The target is a ribonuclease H-like domain-containing protein from Methanothermobacter.

Target sequence: MILTGMAWIEDCKIHVRQRLAPEPSMEAAVLEIFHHIPPDSVLVTFNGASFDIPYIRRRSVFHNLSNRLEQCHVDLYHVSRRLWGCSLPDCKLCTVESHILGVERDLDIPGAYVPDYYHTYLSTGNPGPLVPVVEHNREDIINMALLLSHINSGSTD

Starting minibinder sequence: MSRDPYEFTVEGPNGRPVRLRFSPRSRALRSAVVVAELSRTPEGVWELRWRFDLRALLRAARR

Predicted structure:
Amino acid sequence: MILTGMAWIEDCKIHVRQRLAPEPSMEAAVLEIFHHIPPDSVLVTFNGASFDIPYIRRRSVFHNLSNRLEQCHVDLYHVSRRLWGCSLPDCKLCTVESHILGVERDLDIPGAYVPDYYHTYLSTGNPGPLVPVVEHNREDIINMALLLSHINSGSTD
Amino acid sequence: MSRDPYEFTVEGPNGRPVRLRFSPRSRALRSAVVVAELSRTPEGVWELRWRFDLRALLRAARR
């Protein structure tokens, strides 16, 4: 895990915090971002219950970190399937963003390209290839926060 | 904020500075940024912190 990010909403602002490892050996330092999650908060993910949460727990145990992530959990993929599963072509985040939020990303890399971009950075020392990786992660977590805000406003069409 | 809230200078190959721009990828983000900071933690990882105006984001998304 070379990039971690989280967002929260406070005082009508979306706050975003991201950590990026300049070397794969710095995984513990990127995982420490999750130490800042209050124990009484609700964790919000998009399809994170099946992979992201267990993966973060496993890597935290490997590094002797205390990231238990035992807070109440809302998975927006599951929520989106319940609300729009019959009316959308799929419930991928980009589909829900476009159809429900009206958000279109300008240029975005597929998540499958992330390893190639990071490898290019490692092999050249040029940080330029990291830019799309950070942008993709930032847009994902912001749009999850917007989706949550939309759902909470009571608009579920 | 300097001239561009999405642009930062980092150390590149051979210690040479490199400018990176973490461009907004939607129209809504372009007008909503309040805070943008890039730093290094004591452990040596890059940390980005952003703050966006929620009302501006929601207004632009509905456009």

The interfaces here are predicted structures, and every change in binding is a model's estimate rather than a measurement.

The first mutant changes the binder's aspartate 4 to serine, asparagine 14 to aspartate, arginine 16 to alanine and valine 35 to threonine, and it ranks level with the start. None of these positions holds a steady contact with the target before or after, so the start remains the running best.

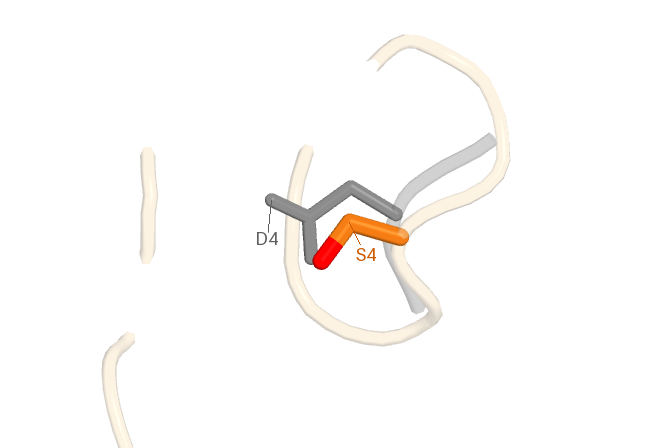
Aspartate 4 to serine, old side chain gray and new orange, with no target residue near enough to appear in blue. In every panel, a dashed line is a polar contact in that particular model; some don't hold up in repeat predictions, and the text doesn't count them.

Leucine 20 to aspartate, arginine 55 to tyrosine, leucine 57 to methionine and alanine 61 to glycine together rank worse. The binder's Leu20, on its second strand, rests against the target's Pro127 and Val131, whereas aspartate only grazes that nonpolar patch. Met57 and Tyr55 add contacts, but these may not offset the misplaced charge or a helix-loosening glycine.

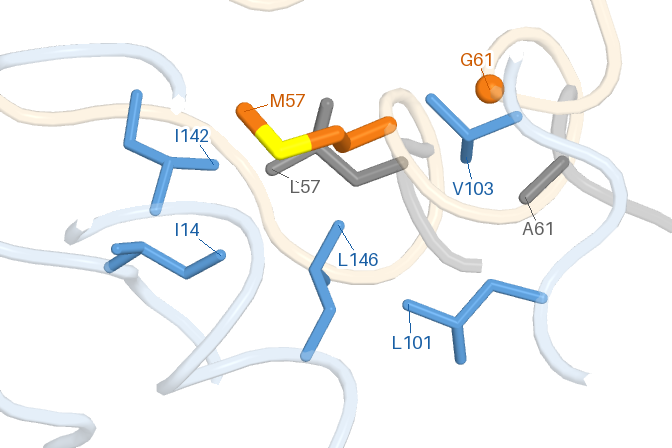
Leucine 57 to methionine and alanine 61 to glycine, near the target's Ile14, Val103, Ile142 and Leu146.

Tyrosine 6 to tryptophan, phenylalanine 22 to glutamate, valine 45 to isoleucine and arginine 55 to lysine are predicted to weaken binding greatly. The binder's Phe22 covers the target's helical Val131 and Val134 and makes a backbone hydrogen bond to its Arg138. Glutamate keeps none of this, making it the likeliest cause, although Ile45 also shifts, trading the target's Pro22 and Val30 for Ala21.

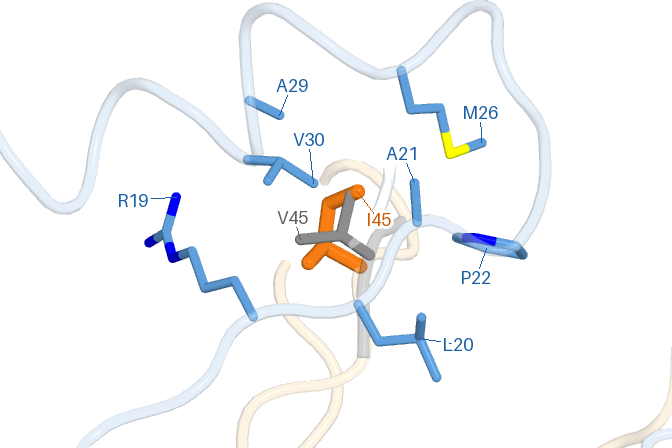
Valine 45 to isoleucine, among the target's Arg19, Ala21, Pro22, Met26, Ala29 and Val30.

With arginine 25 to glutamine and leucine 54 to glutamine, the ranking is essentially unchanged. The binder's loop residue 25 swaps a salt bridge to the target's Glu135 for a hydrogen bond, while Gln54 gains one to the target's Ser149. Both keep their backbone bonds, to the target's Asp106 and Cys12 respectively, which may explain the tolerance.

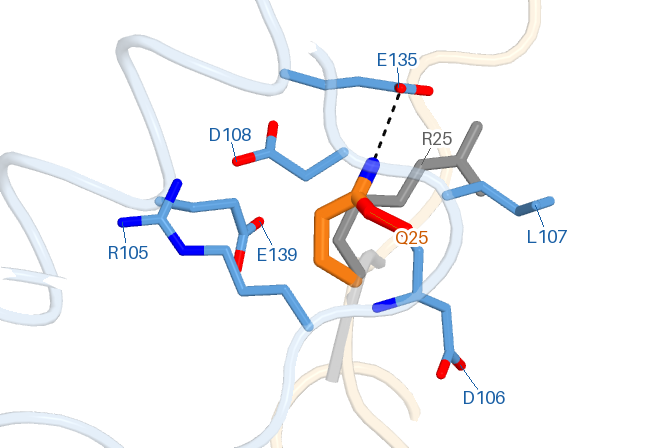
Arginine 25 to glutamine, beside the target's Arg105, Asp106, Glu135 and Glu139.

Arginine 21 to serine, serine 23 to glutamine, arginine 25 to leucine and glutamate 43 to arginine are expected neither to help nor to hurt. The binder's Leu25 gives up the salt bridge to the target's Glu135 but keeps its backbone bonds. Arg43 turns a like-charge encounter with the target's Glu32 into a salt bridge, so gains and losses may cancel. The start still stands.

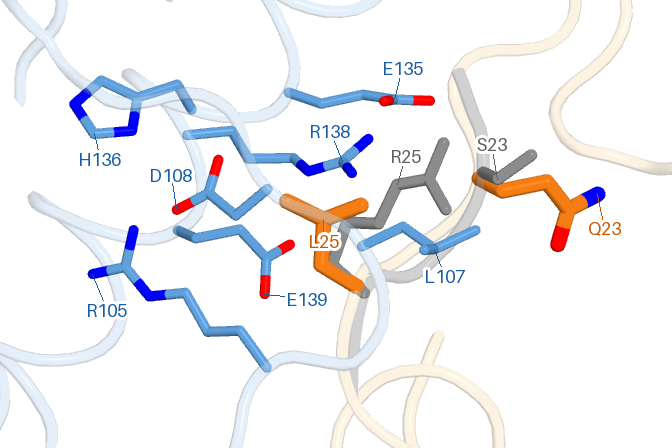
Arginine 25 to leucine and serine 23 to glutamine, near the target's Asp108, Glu135, Arg138 and Glu139.

Combining arginine 21 to tyrosine, leucine 54 to phenylalanine and leucine 57 to glutamate is expected to hurt. In the binder's second helix, Phe54 extends to the target's Ile9 and Leu146, but residue 57 lets go of the target's Ile14 and Leu146. A carboxylate is plausibly a poor partner for those greasy side chains.

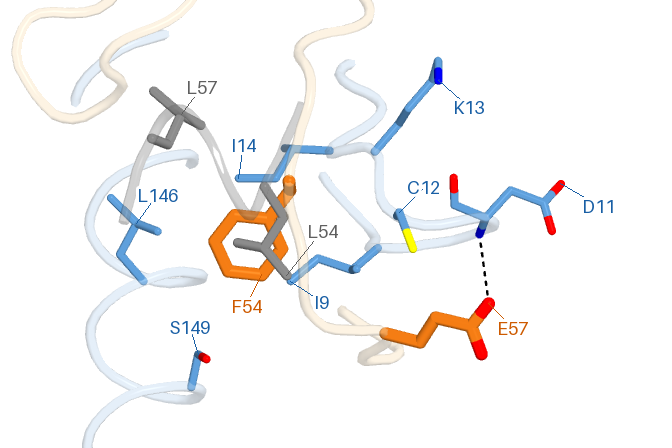
Leucine 54 to phenylalanine and leucine 57 to glutamate, near the target's Ile9, Cys12, Ile14 and Leu146.

Proline 13 to arginine, serine 23 to arginine, proline 24 to leucine and arginine 25 to leucine rank better, and all four enter the running best. The binder's Pro13 simply lies against the target's Gly125 and Asn126. Arg13 reaches further, forming a salt bridge with the target's Glu23, leaning on Tyr121 and Leu122, and hydrogen bonding to the backbone of Leu122 and Gly125.

The binder's Arg23 restores the salt bridge to the target's Glu135 that Leu25 surrenders, and bonds to the backbone of the target's Leu107. The two arginines look like the main contributors, though neither is tested alone.

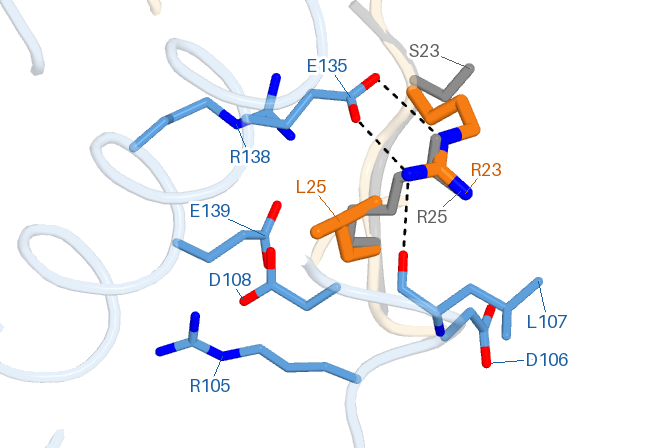
Arginine 25 to leucine and serine 23 to arginine, beside the target's Asp106, Leu107, Glu135 and Glu139.

Against this new running best, phenylalanine 22 to proline with leucine 25 to phenylalanine is predicted to weaken binding. The smaller proline touches the target's Val131 but no longer Val134, and prolines generally fit strands badly. Phe25 loses the backbone bonds to the target's Asp106 and Glu139, so either substitution could be responsible.

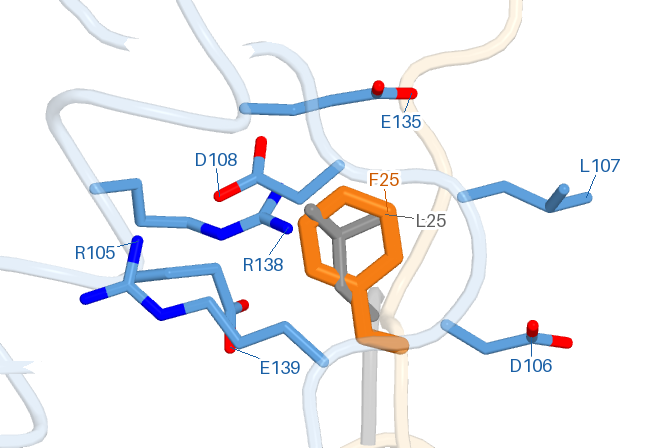
Leucine 25 to phenylalanine, near the target's Asp106, Asp108, Glu135 and Glu139.

The mutant with arginine 13 to asparagine, leucine 24 to glutamine, glutamate 47 to asparagine and phenylalanine 52 to aspartate ranks far worse. The binder's Asn13 retains only a contact with the target's Gly125. On the binder's fourth strand, Asn47 loses the salt bridges to the target's Arg17 and Arg19, and Asp52 loses the hydrophobic contact with its Ile142. These losses probably add up.

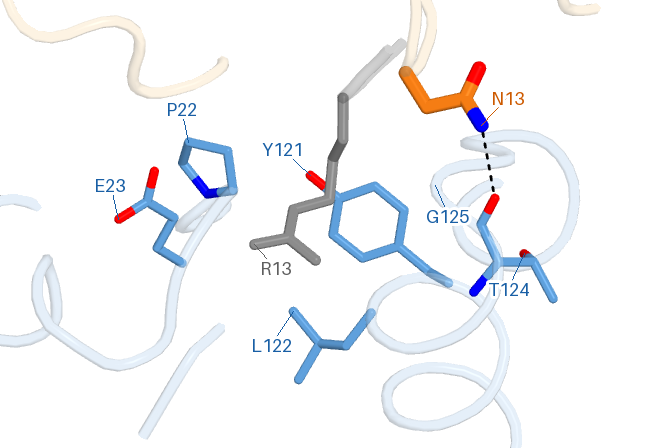
Arginine 13 to asparagine, near the target's Glu23, Tyr121, Leu122 and Gly125.

Serine 39 to threonine with glutamate 43 to aspartate is predicted to strengthen binding, and both are carried forward. The binder's Glu43 sits in a loop, close to the target's similarly charged Glu32. The shorter aspartate escapes that neighbor and pairs with the target's Arg19, which seems the likely benefit. Thr39 makes no steady contact, but an indirect effect is possible, since the adjacent Arg40 now meets the target's Pro22.

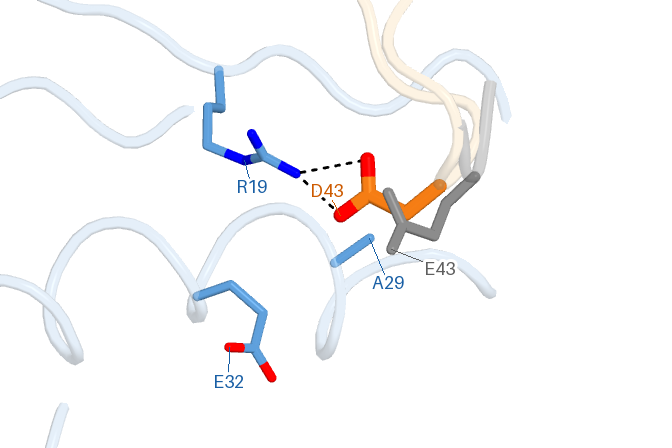
Glutamate 43 to aspartate, with the target's Arg19, Ala29 and Glu32.

Glutamate 47 to tyrosine plus leucine 57 to proline ranks worse. Tyrosine still lies across the target's Arg17 and Arg19 but cannot form salt bridges with them. Pro57 loses the leucine's light contacts with the target's Ile14, Ile142 and Leu146, and may also distort the binder's helix.

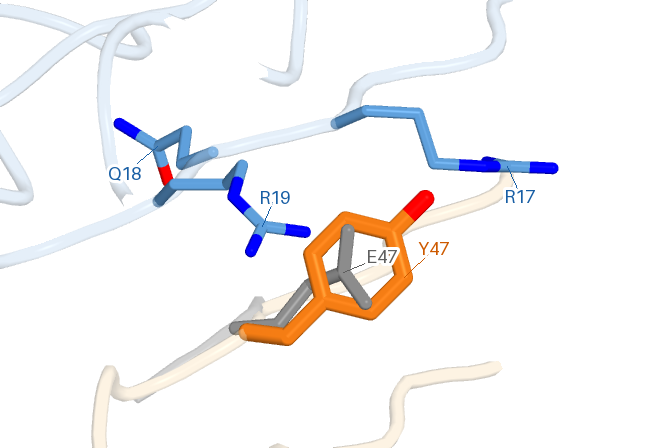
Glutamate 47 to tyrosine, facing the target's Arg17, Gln18 and Arg19.

Glycine 12 to aspartate and leucine 29 to glutamate leave predicted binding about where it is, and neither is kept. From the binder's first helix, Glu29 still touches the target's Ile142 and gains a salt bridge to its Arg138, but also approaches its negative Glu139. That repulsion, along with the contacts lost by the binder's Arg13, may cancel the gain.

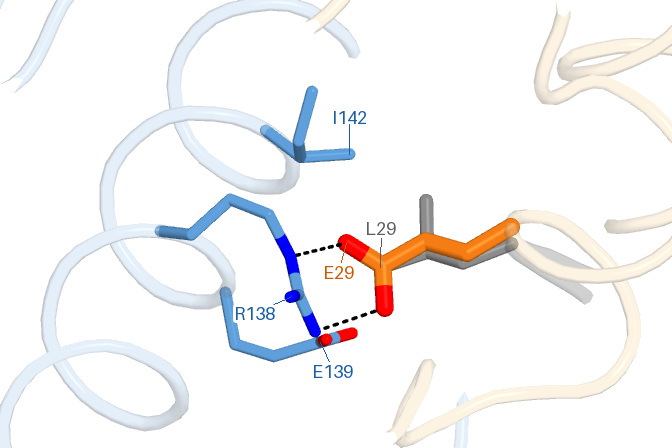
Leucine 29 to glutamate, beside the target's Arg138, Glu139 and Ile142.

Alanine 28 to valine, serine 31 to alanine and alanine 61 to leucine are expected to help, and all three join the running best. The binder's Leu61, late in the second helix, now reaches the target's Leu146, which Val28 also brushes, while Ala31 has no steady contact. Better hydrophobic cover is a reasonable guess, but the binder's Leu58 loses its own contact with that leucine, so the contacts explain the gain only partly.

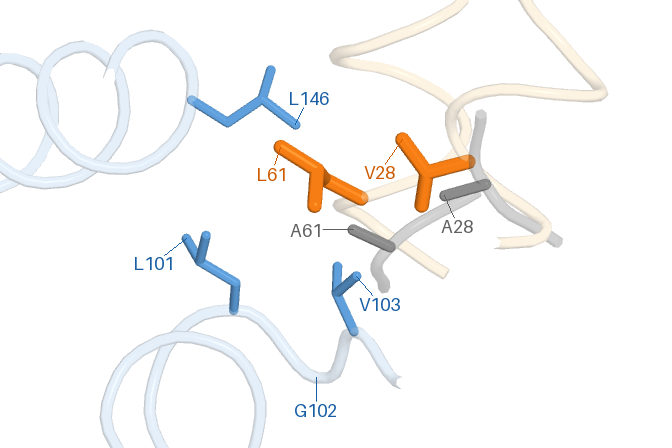
Alanine 61 to leucine and alanine 28 to valine, near the target's Leu101, Val103 and Leu146.

Valine 10 to methionine and aspartate 53 to tyrosine rank on a par with the running best, which stays. On the binder's first strand, methionine meets the target's Pro127 just as valine does. Tyr53 settles against the target's Lys13, while the binder's Leu54 loses some contact with the target's Cys12.

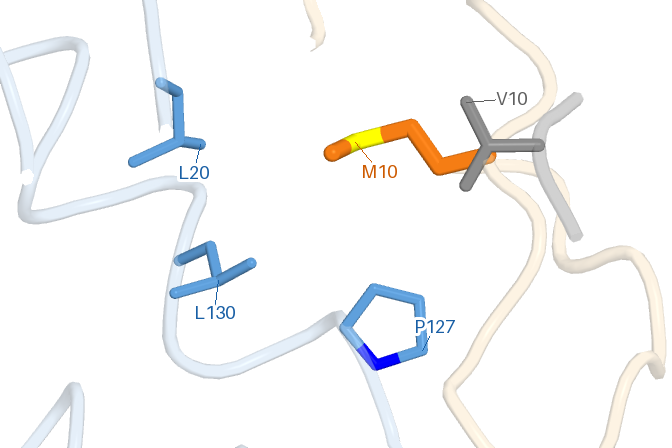
Valine 10 to methionine, near the target's Leu20, Pro127 and Leu130.

Valine 10 to lysine, arginine 51 to leucine and leucine 58 to phenylalanine are expected to hurt. Unlike valine or methionine, lysine does not hold the target's Pro127, and the binder's nearby Arg13 loses several contacts, including its salt bridge. Leu51 keeps its contacts with the target's Lys13 and His15, and Phe58 gains one with its Ser149, so suspicion falls mostly on the lysine.

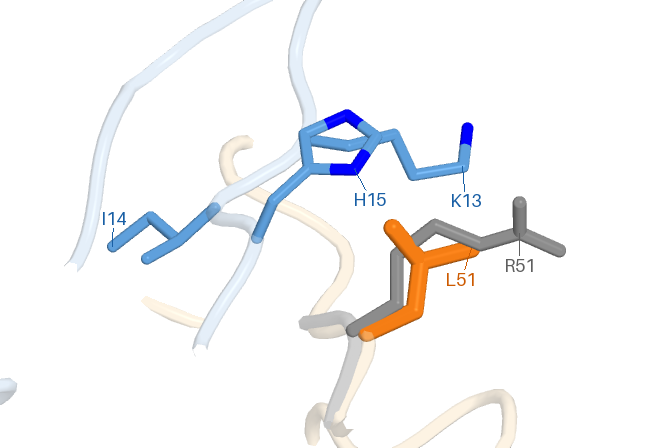
Arginine 51 to leucine, against the target's Lys13, Ile14 and His15.

Arginine 13 to proline, leucine 25 to phenylalanine and arginine 40 to isoleucine are predicted to weaken binding. Restoring the proline removes the binder's salt bridge to the target's Glu23 and its bonds to Leu122 and Gly125. Phe25 spreads along the target's loop but loses the backbone bond to its Glu139, and Ile40 leaves the target's Pro22. The binder's Asp43 also loses its salt bridge, so the cost may be shared.

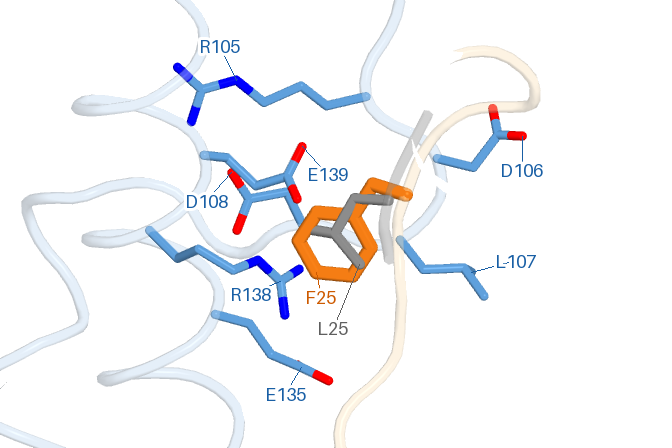
Leucine 25 to phenylalanine, beside the target's Arg105, Asp106, Leu107, Asp108 and Glu139.

The best design overall is the mutant that adds Val28, Ala31 and Leu61 to the earlier Arg13, Arg23, Leu24, Leu25, Thr39 and Asp43. It ranks far better than the start, with a confidently predicted interface.

Final sequence: MSRDPYEFTVEGRNGRPVRLRFRLLSRVLRAAVVVAELTRTPDGVWELRWRFDLRALLRALRR

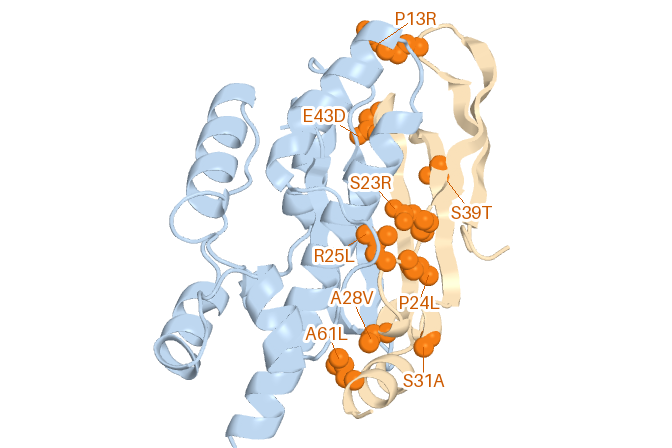
The final complex, target pale blue and binder pale orange, with side chains that differ from the start as orange spheres.

For this target, the predictions favor a binder strand that pairs with the exposed backbone from the target's Cys12 to Leu20, here through the binder's Trp46, Leu48, Trp50, Phe52 and Leu54. They also favor nonpolar side chains at binder positions 10, 20 and 22, over the target's Pro127, Val131 and Val134, and at 52, 57 and 61, against its Ile14, Ile142 and Leu146.

Around those patches, the preferred designs match charges. The binder's Arg13 and Arg23 meet the target's Glu23 and Glu135, while its Asp43 and Glu47 serve the target's Arg19 and Arg17. Binder position 25 accepts arginine, glutamine or leucine, though both mutants with phenylalanine there rank worse.

The predictions disfavor charges at binder positions 10, 20, 22, 52 and 57, proline at 22 or 57, and removal of the charges at 13 and 47. Because every mutant combines substitutions, these individual preferences remain inferences.